The surface that the binder covers on its target, a DUF4158 domain-containing protein from Gammaproteobacteria, is formed by two helices and the loops that follow them. It combines a hydrophobic patch of leucine, isoleucine and phenylalanine with polar and charged neighbours. The binder is a 93-residue minibinder that meets this surface with its third and fourth helices.

Target sequence: MPIDFLTEEQKQNYGRYAAEPNEVQLSRYFILDENDLIFIAQRRGDQNRLGIALQLTSVRFLGAFLPDLALVPHNVQTFVATQLSISRTDILAEYAKREPTRWEHYAQIKKYGTVANSRW

Starting binder sequence: SQKEKNKKKLEELMQELQGLLEKVQGKDADLVKEIKKIRKEPDSKKQRKIRAVHLRAVLKYVRNNDLKEEDVKALIRVILGILETMMRMEAAD

Structure prediction before any mutation:
Amino acid sequence: MPIDFLTEEQKQNYGRYAAEPNEVQLSRYFILDENDLIFIAQRRGDQNRLGIALQLTSVRFLGAFLPDLALVPHNVQTFVATQLSISRTDILAEYAKREPTRWEHYAQIKKYGTVANSRW
Amino acid sequence: SQKEKNKKKLEELMQELQGLLEKVQGKDADLVKEIKKIRKEPDSKKQRKIRAVHLRAVLKYVRNNDLKEEDVKALIRVILGILETMMRMEAAD
């Protein structure tokens, strides 16, 4: 996303987690609404659902996609995974094995963000 | 034992969650009643999934309502504690 359209938090955190998000930041950027859940559910497999959900919420918070979801703080992984009824975050290793899946998810998030989601 | 510590911590956090919900929704709210019911159930893999469903309902309530910042902070902190504790319990099984 162009820097000129970023929130103050996105400007401060652009491209990386500088610290674990606090409770207010979690509530503002990391709660999945009904449209988000519908979008995520279109992926097959829990690793893909968690992966795309972490990219979606990370783009909202950071203003950029992450090349490696291991960079997402553990509290964020847990917070997002529970909203998807996923009890284990170690399944993200399966996500990392498929480079084309990551590129598909970037494209899907960009399309979703421009059409359906006004929170960013 | 670590299992007993986790179970005790989970119950303490669930009780705190109930109290926070009573503050923001009232004692007779449907979600408060549901939390009271699930607190009576012993821990199990099935019950952890049921608790997660209820935590999502609380998060939806936080998202959709204009709560005071102090209440948002407290609710999210307790939810994070519950999530962390349940994940420790799941890993131990």
């Amino acid at each position: 996303m162009p820097i000129d359209f970023l929130t103050e938090e996105q400007k401060q955190n652009y491209g990386r987690y500088a610290a674990e998000p606090n409770e207010v930041q979690l509530s503002r950027y990391f709660i999945l609404d009904e449209n988000d859940l519908i979008f995520i559910a279109q992926r097959r497999g829990d690793q893909n659902r968690l992966g795309i959900a972490l990219q979606l919420t990370s783009v909202r918070f950071l203003g950029a996609f992450l090349p490696d979801l291991a960079l997402v703080p553990h509290n964020v992984q847990t917070f997002v995974a529970t909203q998807l009824s996923i009890s284990r975050t170690d399944i993200l290793a399966e996500y990392a094995k498929r480079e084309p899946t990551r590129w598909e998810h970037y494209a899907q998030i960009k399309k979703y963000g421009t059409v359906a989601n006004s929170r960013w | 034992s670590q299992k007993e510590k986790n179970k005790k911590k989970l119950e303490e956090l669930m009780q705190e969650l109930q109290g926070l919900l009573e503050k923001v929704q009232g004692k007779d709210a449907d979600l408060v009643k549901e939390i009271k019911k699930i607190r009576k159930e012993p821990d199990s893999k099935k019950q952890r999934k049921i608790r997660a469903v209820h935590l999502r309902a609380v998060l939806k309530y936080v998202r959709n309502n204009d709560l005071k910042e102090e209440d948002v902070k407290a609710l999210i902190r307790v939810i994070l504690g519950i999530l962390e504790t349940m994940m420790r319990m799941e890993a131990a099984d």

In the starting design, binder helix 3 places Arg56, Leu59 and Arg63 against the region around target Ile31 and Gln83. Helix 4 runs from target Glu23 and Val24, across Leu26 and Phe79, to Thr78 and Thr82. All structures and changes in binding are computed predictions, unconfirmed by measurement. Each candidate is made from the best design so far, initially the starting design.

## Candidate 1: V72F

By the model's reckoning, the V72F variant is a far weaker binder than the starting design. Val72, on binder helix 4, only grazes target Ser27, and with phenylalanine there the binder has no reliable placement on the target. So small a contact does not explain the loss, although the ring may be too large for the available space. Val72 is retained.

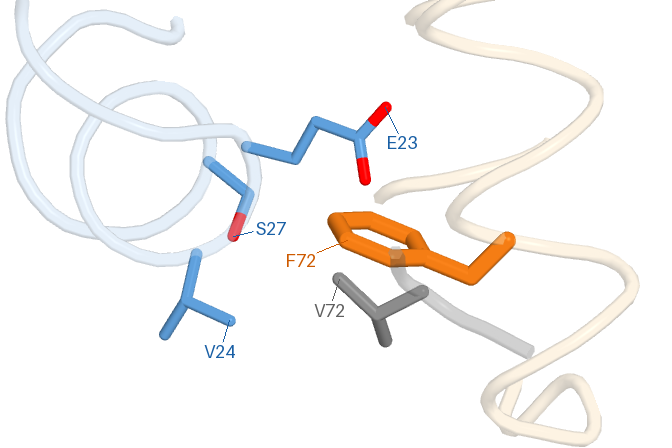
V72F is shown with the old side chain in gray, the new one in orange, and target Glu23, Val24 and Ser27 in blue. In every panel, a dashed line is a polar contact in that particular model; some don't hold up in repeat predictions, and the text doesn't count them.

## Candidate 2: I76Y, R77Y, M87S

In silico, I76Y, R77Y and M87S together should sharply lower affinity for the target. On binder helix 4, Ile76 rests against target Glu23, Leu26, Ser27 and Phe79, Arg77 forms a salt bridge with Glu23, and Met87 covers Thr78. The variant yields no dependable complex and is dropped. Added bulk, the missing positive charge and the shortened side chain at position 87 could each contribute.

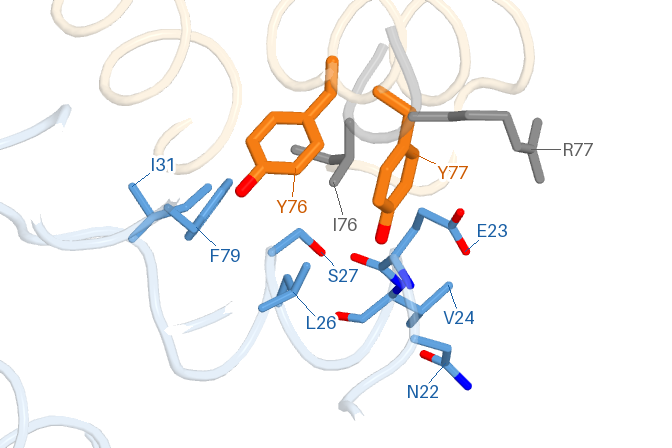
I76Y and R77Y are laid onto the earlier design's pose, near target Glu23, Leu26, Ser27 and Phe79.

## Candidate 3: L59Q, R63N, I76M

The variant with L59Q, R63N and I76M, set against the starting design, is predicted to bind much more weakly. Binder Leu59 normally contacts target Ile31, Phe79 and Gln83, Arg63 leans on Ile31, and Ile76 meets Leu26 and Phe79. No convincing bound arrangement remains, and the mutations are discarded. A polar amide at position 59 plausibly suits the hydrophobic patch poorly, but its effect cannot be separated from the others.

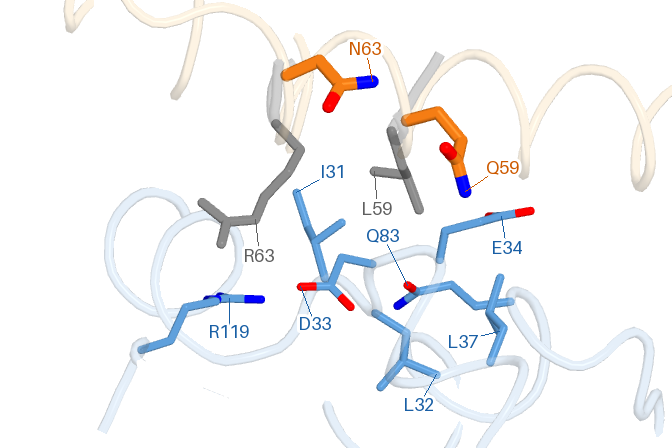
L59Q and R63N are superimposed on the earlier design's pose, beside target Ile31, Asp33, Gln83 and Arg119.

## Candidate 4: R56Q, L59M, V62N

The model rates the combination of R56Q, L59M and V62N a far weaker binder than the starting design. On binder helix 3, Arg56 hydrogen-bonds to the backbone of target Gln83, Leu59 lies on the hydrophobic patch, and Val62 brushes Ser27 and Ile31. The shorter, neutral glutamine may fail to reproduce the arginine's bond, but the variant's position is too uncertain to tell. None of these mutations is kept.

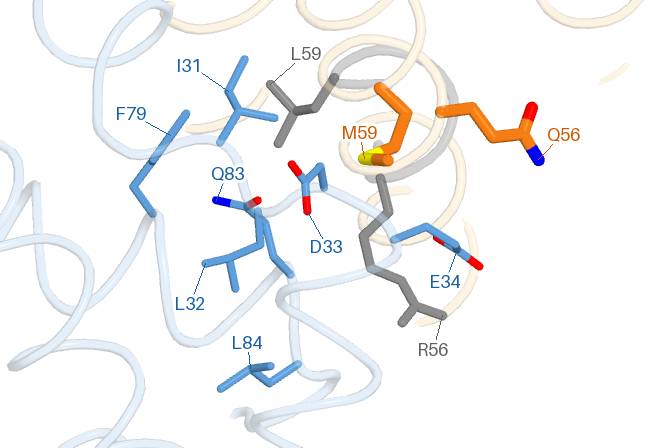
R56Q and L59M are mapped onto the earlier design's pose, with target Ile31, Phe79 and Gln83.

## Candidate 5: I76K

In silico, I76K should greatly reduce affinity. Binder Ile76 sits among target Glu23, Leu26, Ser27 and Phe79, whereas the lysine variant has no well-defined binding mode. The cost of burying a charge beside leucine and phenylalanine probably outweighs any attraction to Glu23. The starting design stands.

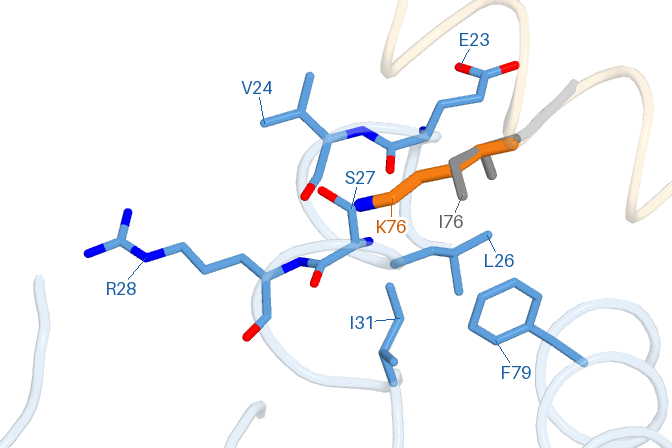
I76K is laid onto the earlier design's pose, among target Glu23, Leu26, Ser27 and Phe79.

## Candidate 6: R56W, K73A, L80F

Compared with the starting design, the variant with R56W, K73A and L80F is expected to be a much weaker binder. The mutations replace the arginine that bonds to target Gln83, trim the lysine lying along Glu23 and Val24, and enlarge the leucine that meets Leu26 and Phe79. The binder can no longer be placed with confidence, so the set is rejected. Either lost contacts or crowding by the aromatic rings could be responsible.

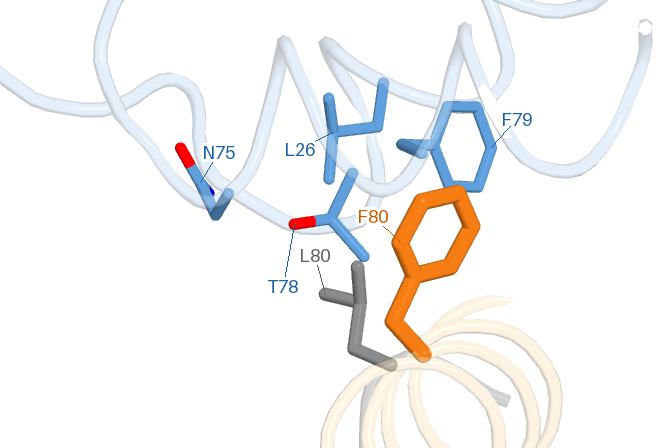
L80F is superimposed on the earlier design's pose, next to target Leu26, Asn75, Thr78 and Phe79.

## Candidate 7: V62A, K73E, L80D

By the model's estimate, V62A, K73E and L80D make a far weaker binder than the starting design. Binder Val62 has only slight target contact, but Lys73 lies against target Glu23 and Val24, and Leu80 against Leu26 and Phe79. No reliable complex emerges, and the candidate is set aside. Binder Glu73 may repel target Glu23, while aspartate at position 80 would bring a charge onto a nonpolar surface.

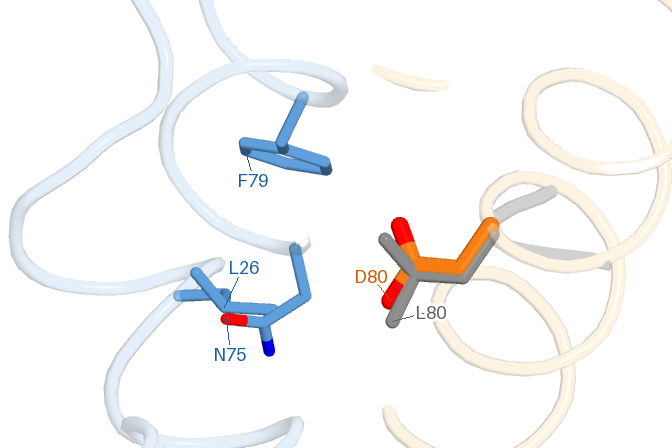
L80D is mapped onto the earlier design's pose, facing target Leu26, Asn75 and Phe79.

## Candidate 8: V62Y, R63D, L83E

Computationally, V62Y, R63D and L83E should lower affinity severely. Binder Val62 and Arg63 adjoin target Ile31, with Arg63 also near the like-charged target Arg119, and binder Leu83 rests on Thr78 and Thr82. Aspartate could in principle relieve the repulsion, yet the variant has no credible bound position. The bulky tyrosine or the charged glutamate may mask any benefit, and nothing is carried forward.

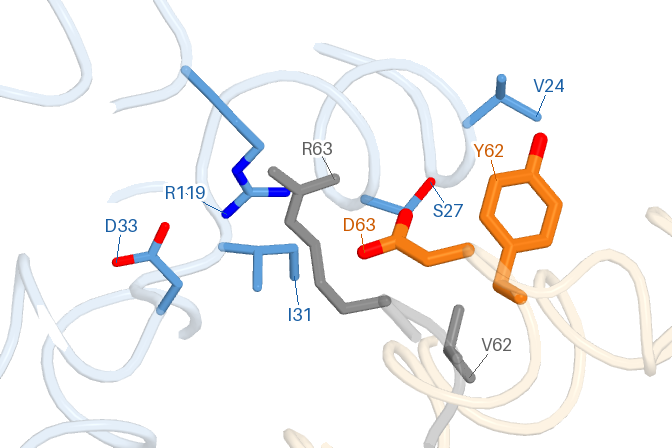
R63D and V62Y are shown with target Ser27, Ile31, Asp33 and Arg119.

## Candidate 9: L59S

The L59S variant, set against the starting design, is a far weaker binder in the prediction. Leu59 on binder helix 3 spans target Ile31, Phe79 and Gln83, and with serine the complex becomes poorly defined. A small hydroxyl side chain probably cannot cover the same surface, which suggests that this position needs hydrophobic bulk. Leu59 stays.

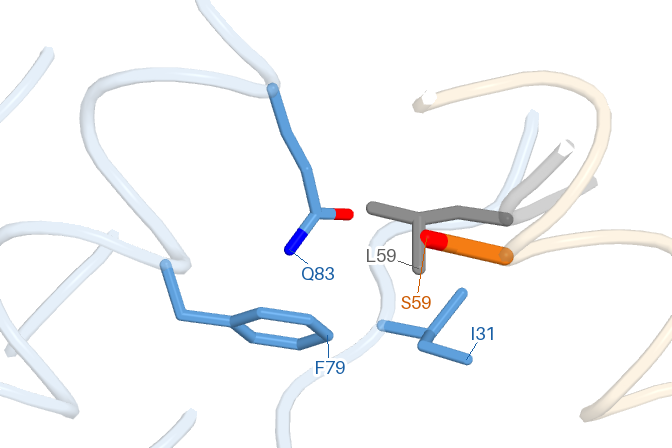
L59S is shown opposite target Ile31, Phe79 and Gln83.

## Candidate 10: I76R

In silico, I76R should cause a large drop in affinity. The fit of binder Ile76 against target Glu23, Leu26, Ser27 and Phe79 gives way to an uncertain placement of the whole binder. As with lysine, a long, charged side chain appears unsuited to this partly hydrophobic site, and the mutation is dropped.

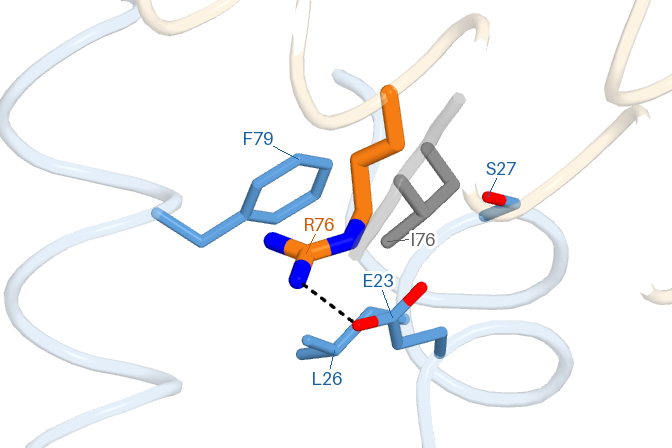
I76R is shown among target Glu23, Leu26, Ser27 and Phe79.

## Candidate 11: R63K

By the model's reckoning, the R63K variant is a far stronger binder than the starting design. Lys63, on binder helix 3, preserves the contact with target Ile31, but the close approach to the positive charge of target Arg119 disappears. Because lysine is also positive, the gain probably reflects where the smaller side chain holds its charge. R63K is carried forward in what is now the best design so far.

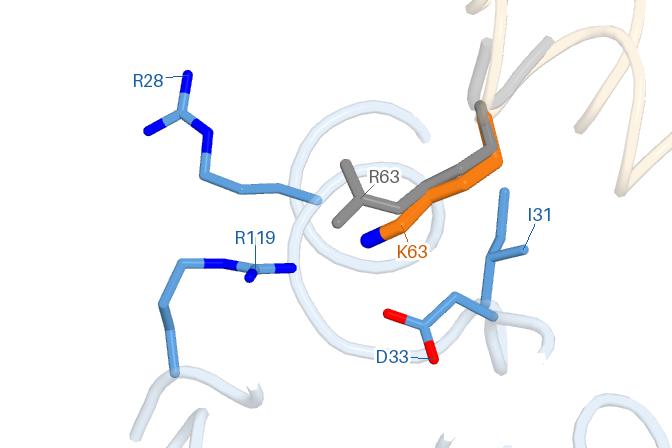
R63K is shown with target Arg28, Ile31, Asp33 and Arg119.

## Candidate 12: I76M

In silico, adding I76M to the R63K design should lower affinity. Binder Met76 touches the same target residues as isoleucine: Glu23, Leu26, Ser27 and Phe79. Elsewhere, binder Val62 loses target Ile31, Lys73 loses Glu23, and Leu83 exchanges Thr78 for Phe79. The longer, unbranched side chain seems to fit locally while disturbing the packing around it. The R63K design remains the best so far.

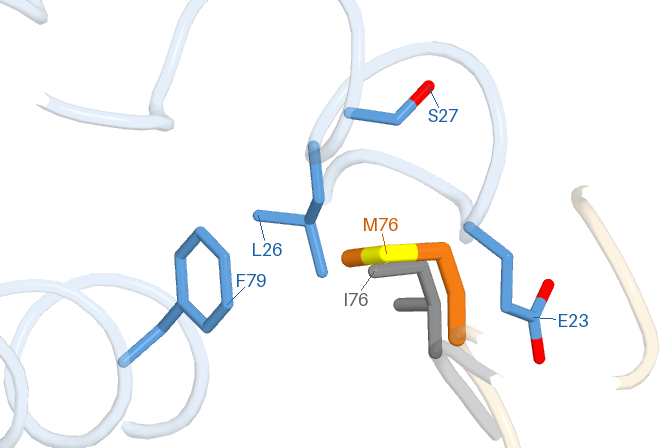
I76M is shown against target Glu23, Leu26, Ser27 and Phe79.

## Candidate 13: L80E

The L80E variant, set against the best design so far, is predicted to be a much weaker binder. Leu80 on binder helix 4 contacts target Leu26 in the R63K design, and glutamate leaves no trustworthy bound arrangement. A carboxylate would probably give up water here without finding a compensating partner, as proposed for aspartate in candidate 7. Leu80 is retained.

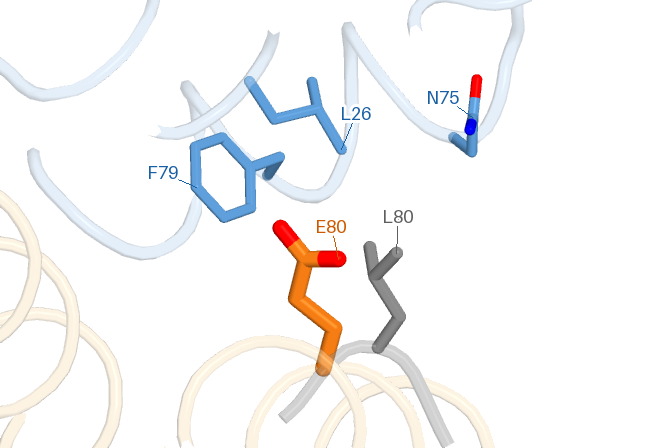
L80E is laid onto the earlier design's pose, near target Leu26, Asn75 and Phe79.

## Candidate 14: I76M, L83M, E90A

The model rates the variant with I76M, L83M and E90A a stronger binder than the best design so far. On binder helix 4, Met76 keeps the isoleucine's partners, Met83 holds target Thr82 while trading Thr78 for Phe79, and Ala90 lightly touches Ser87, where glutamate had no lasting contact. New hydrogen bonds join binder Arg56 to target Ser85 and binder Glu84 to target His74. Binder Met87 gains target Ser87 and loses His74, while Val62 and Lys73 again lose Ile31 and Glu23, respectively.

Since I76M alone is unfavourable, the gain presumably depends on L83M, E90A or an interplay among the mutations. All three join R63K in the new best design so far.

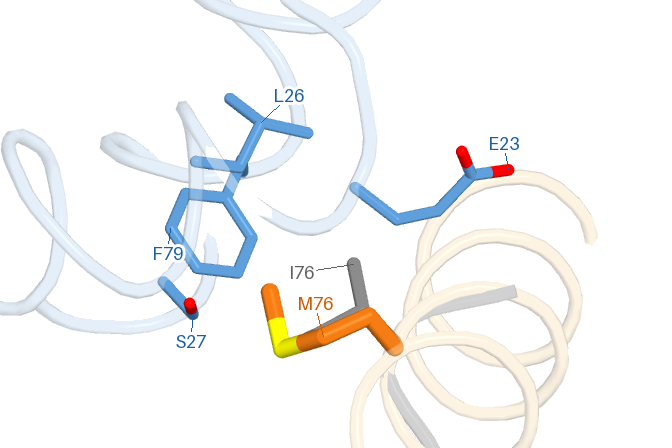
I76M is shown in this candidate beside target Glu23, Leu26, Ser27 and Phe79.

## Candidate 15: M76K

In silico, M76K should reduce affinity steeply. Binder Met76 lies against target Glu23, Leu26, Ser27 and Phe79, but the lysine variant cannot be positioned reliably. Both side chains are long and flexible, which points to charge as the likely difficulty. Met76 is kept.

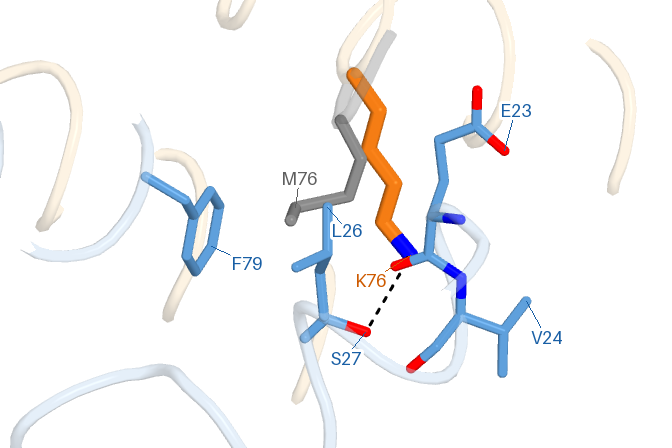
M76K is superimposed on the earlier design's pose, among target Glu23, Leu26, Ser27 and Phe79.

## Candidate 16: L59M, K63R, M76L

Relative to the best design so far, the variant with L59M, K63R and M76L is computed to bind far more weakly. Binder Met59 retains target Ile31, Phe79 and Gln83, and Arg63 adds a hydrogen bond to the Ile31 backbone. However, Leu76 does not reach target Leu26, and binder Arg56 loses its bond to Ser85. Reversing the favourable R63K mutation is a plausible contributor, although the effects are not isolated. The set is discarded.

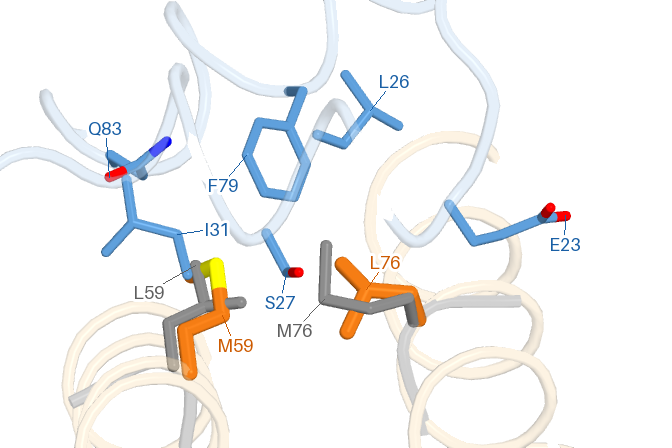
M76L and L59M are shown with target Leu26, Ser27, Ile31, Phe79 and Gln83.

## Candidate 17: M87V

By the model's estimate, M87V should lower affinity. Met87 on binder helix 4 lies against target Thr78 and Ser87, whereas valine only skims Thr78 and Thr82. The hydrogen bond from binder Glu84 to target His74 also disappears. The short, branched side chain probably lacks the reach to secure this end of the helix, and Met87 stays.

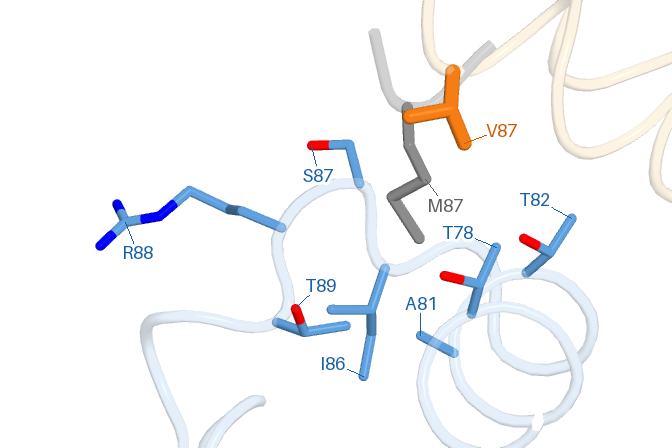
M87V is shown with target Thr78, Ala81, Thr82 and Ser87.

## The final design

The best design overall is candidate 14, which carries R63K, I76M, L83M and E90A. It is predicted to bind far more strongly than the starting design, and its interface is modelled with confidence.

Final binder sequence: SQKEKNKKKLEELMQELQGLLEKVQGKDADLVKEIKKIRKEPDSKKQRKIRAVHLRAVLKYVKNNDLKEEDVKALMRVILGIMETMMRMAAAD

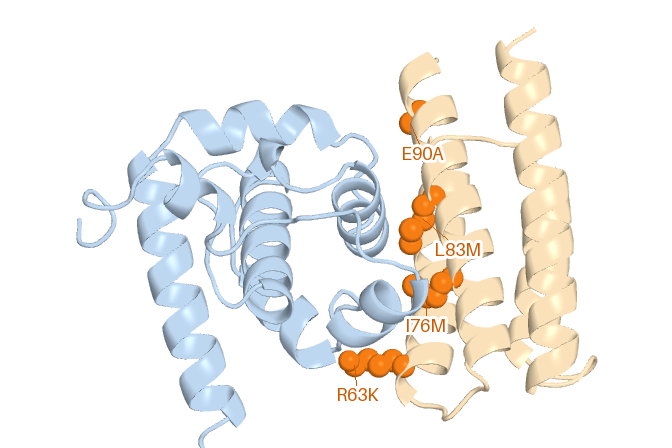
The whole final complex is shown with the target in pale blue, the binder in pale orange, and the side chains that differ from the start as orange spheres.

The predictions favor a binder that covers target Leu26, Ile31 and Phe79 with nonpolar side chains: leucine at binder positions 59 and 80, and isoleucine or methionine at 76. Met76 comes out ahead only alongside Met83 and Ala90. Further along helix 4, Met83 reaches target Phe79 and Thr82, and methionine is preferred to valine at position 87. Beside target Ile31, lysine is strongly preferred to arginine at binder position 63.

Around this core, the favored design uses Arg56 to hydrogen-bond with target Gln83 and Ser85, Arg77 to pair with Glu23, and Glu84 to bond with His74 and Thr78, although none of these binder residues is tested alone. The predictions argue most clearly against a positive charge at binder position 76, a negative charge at 80, a small polar residue at 59 and a bulky ring at 72.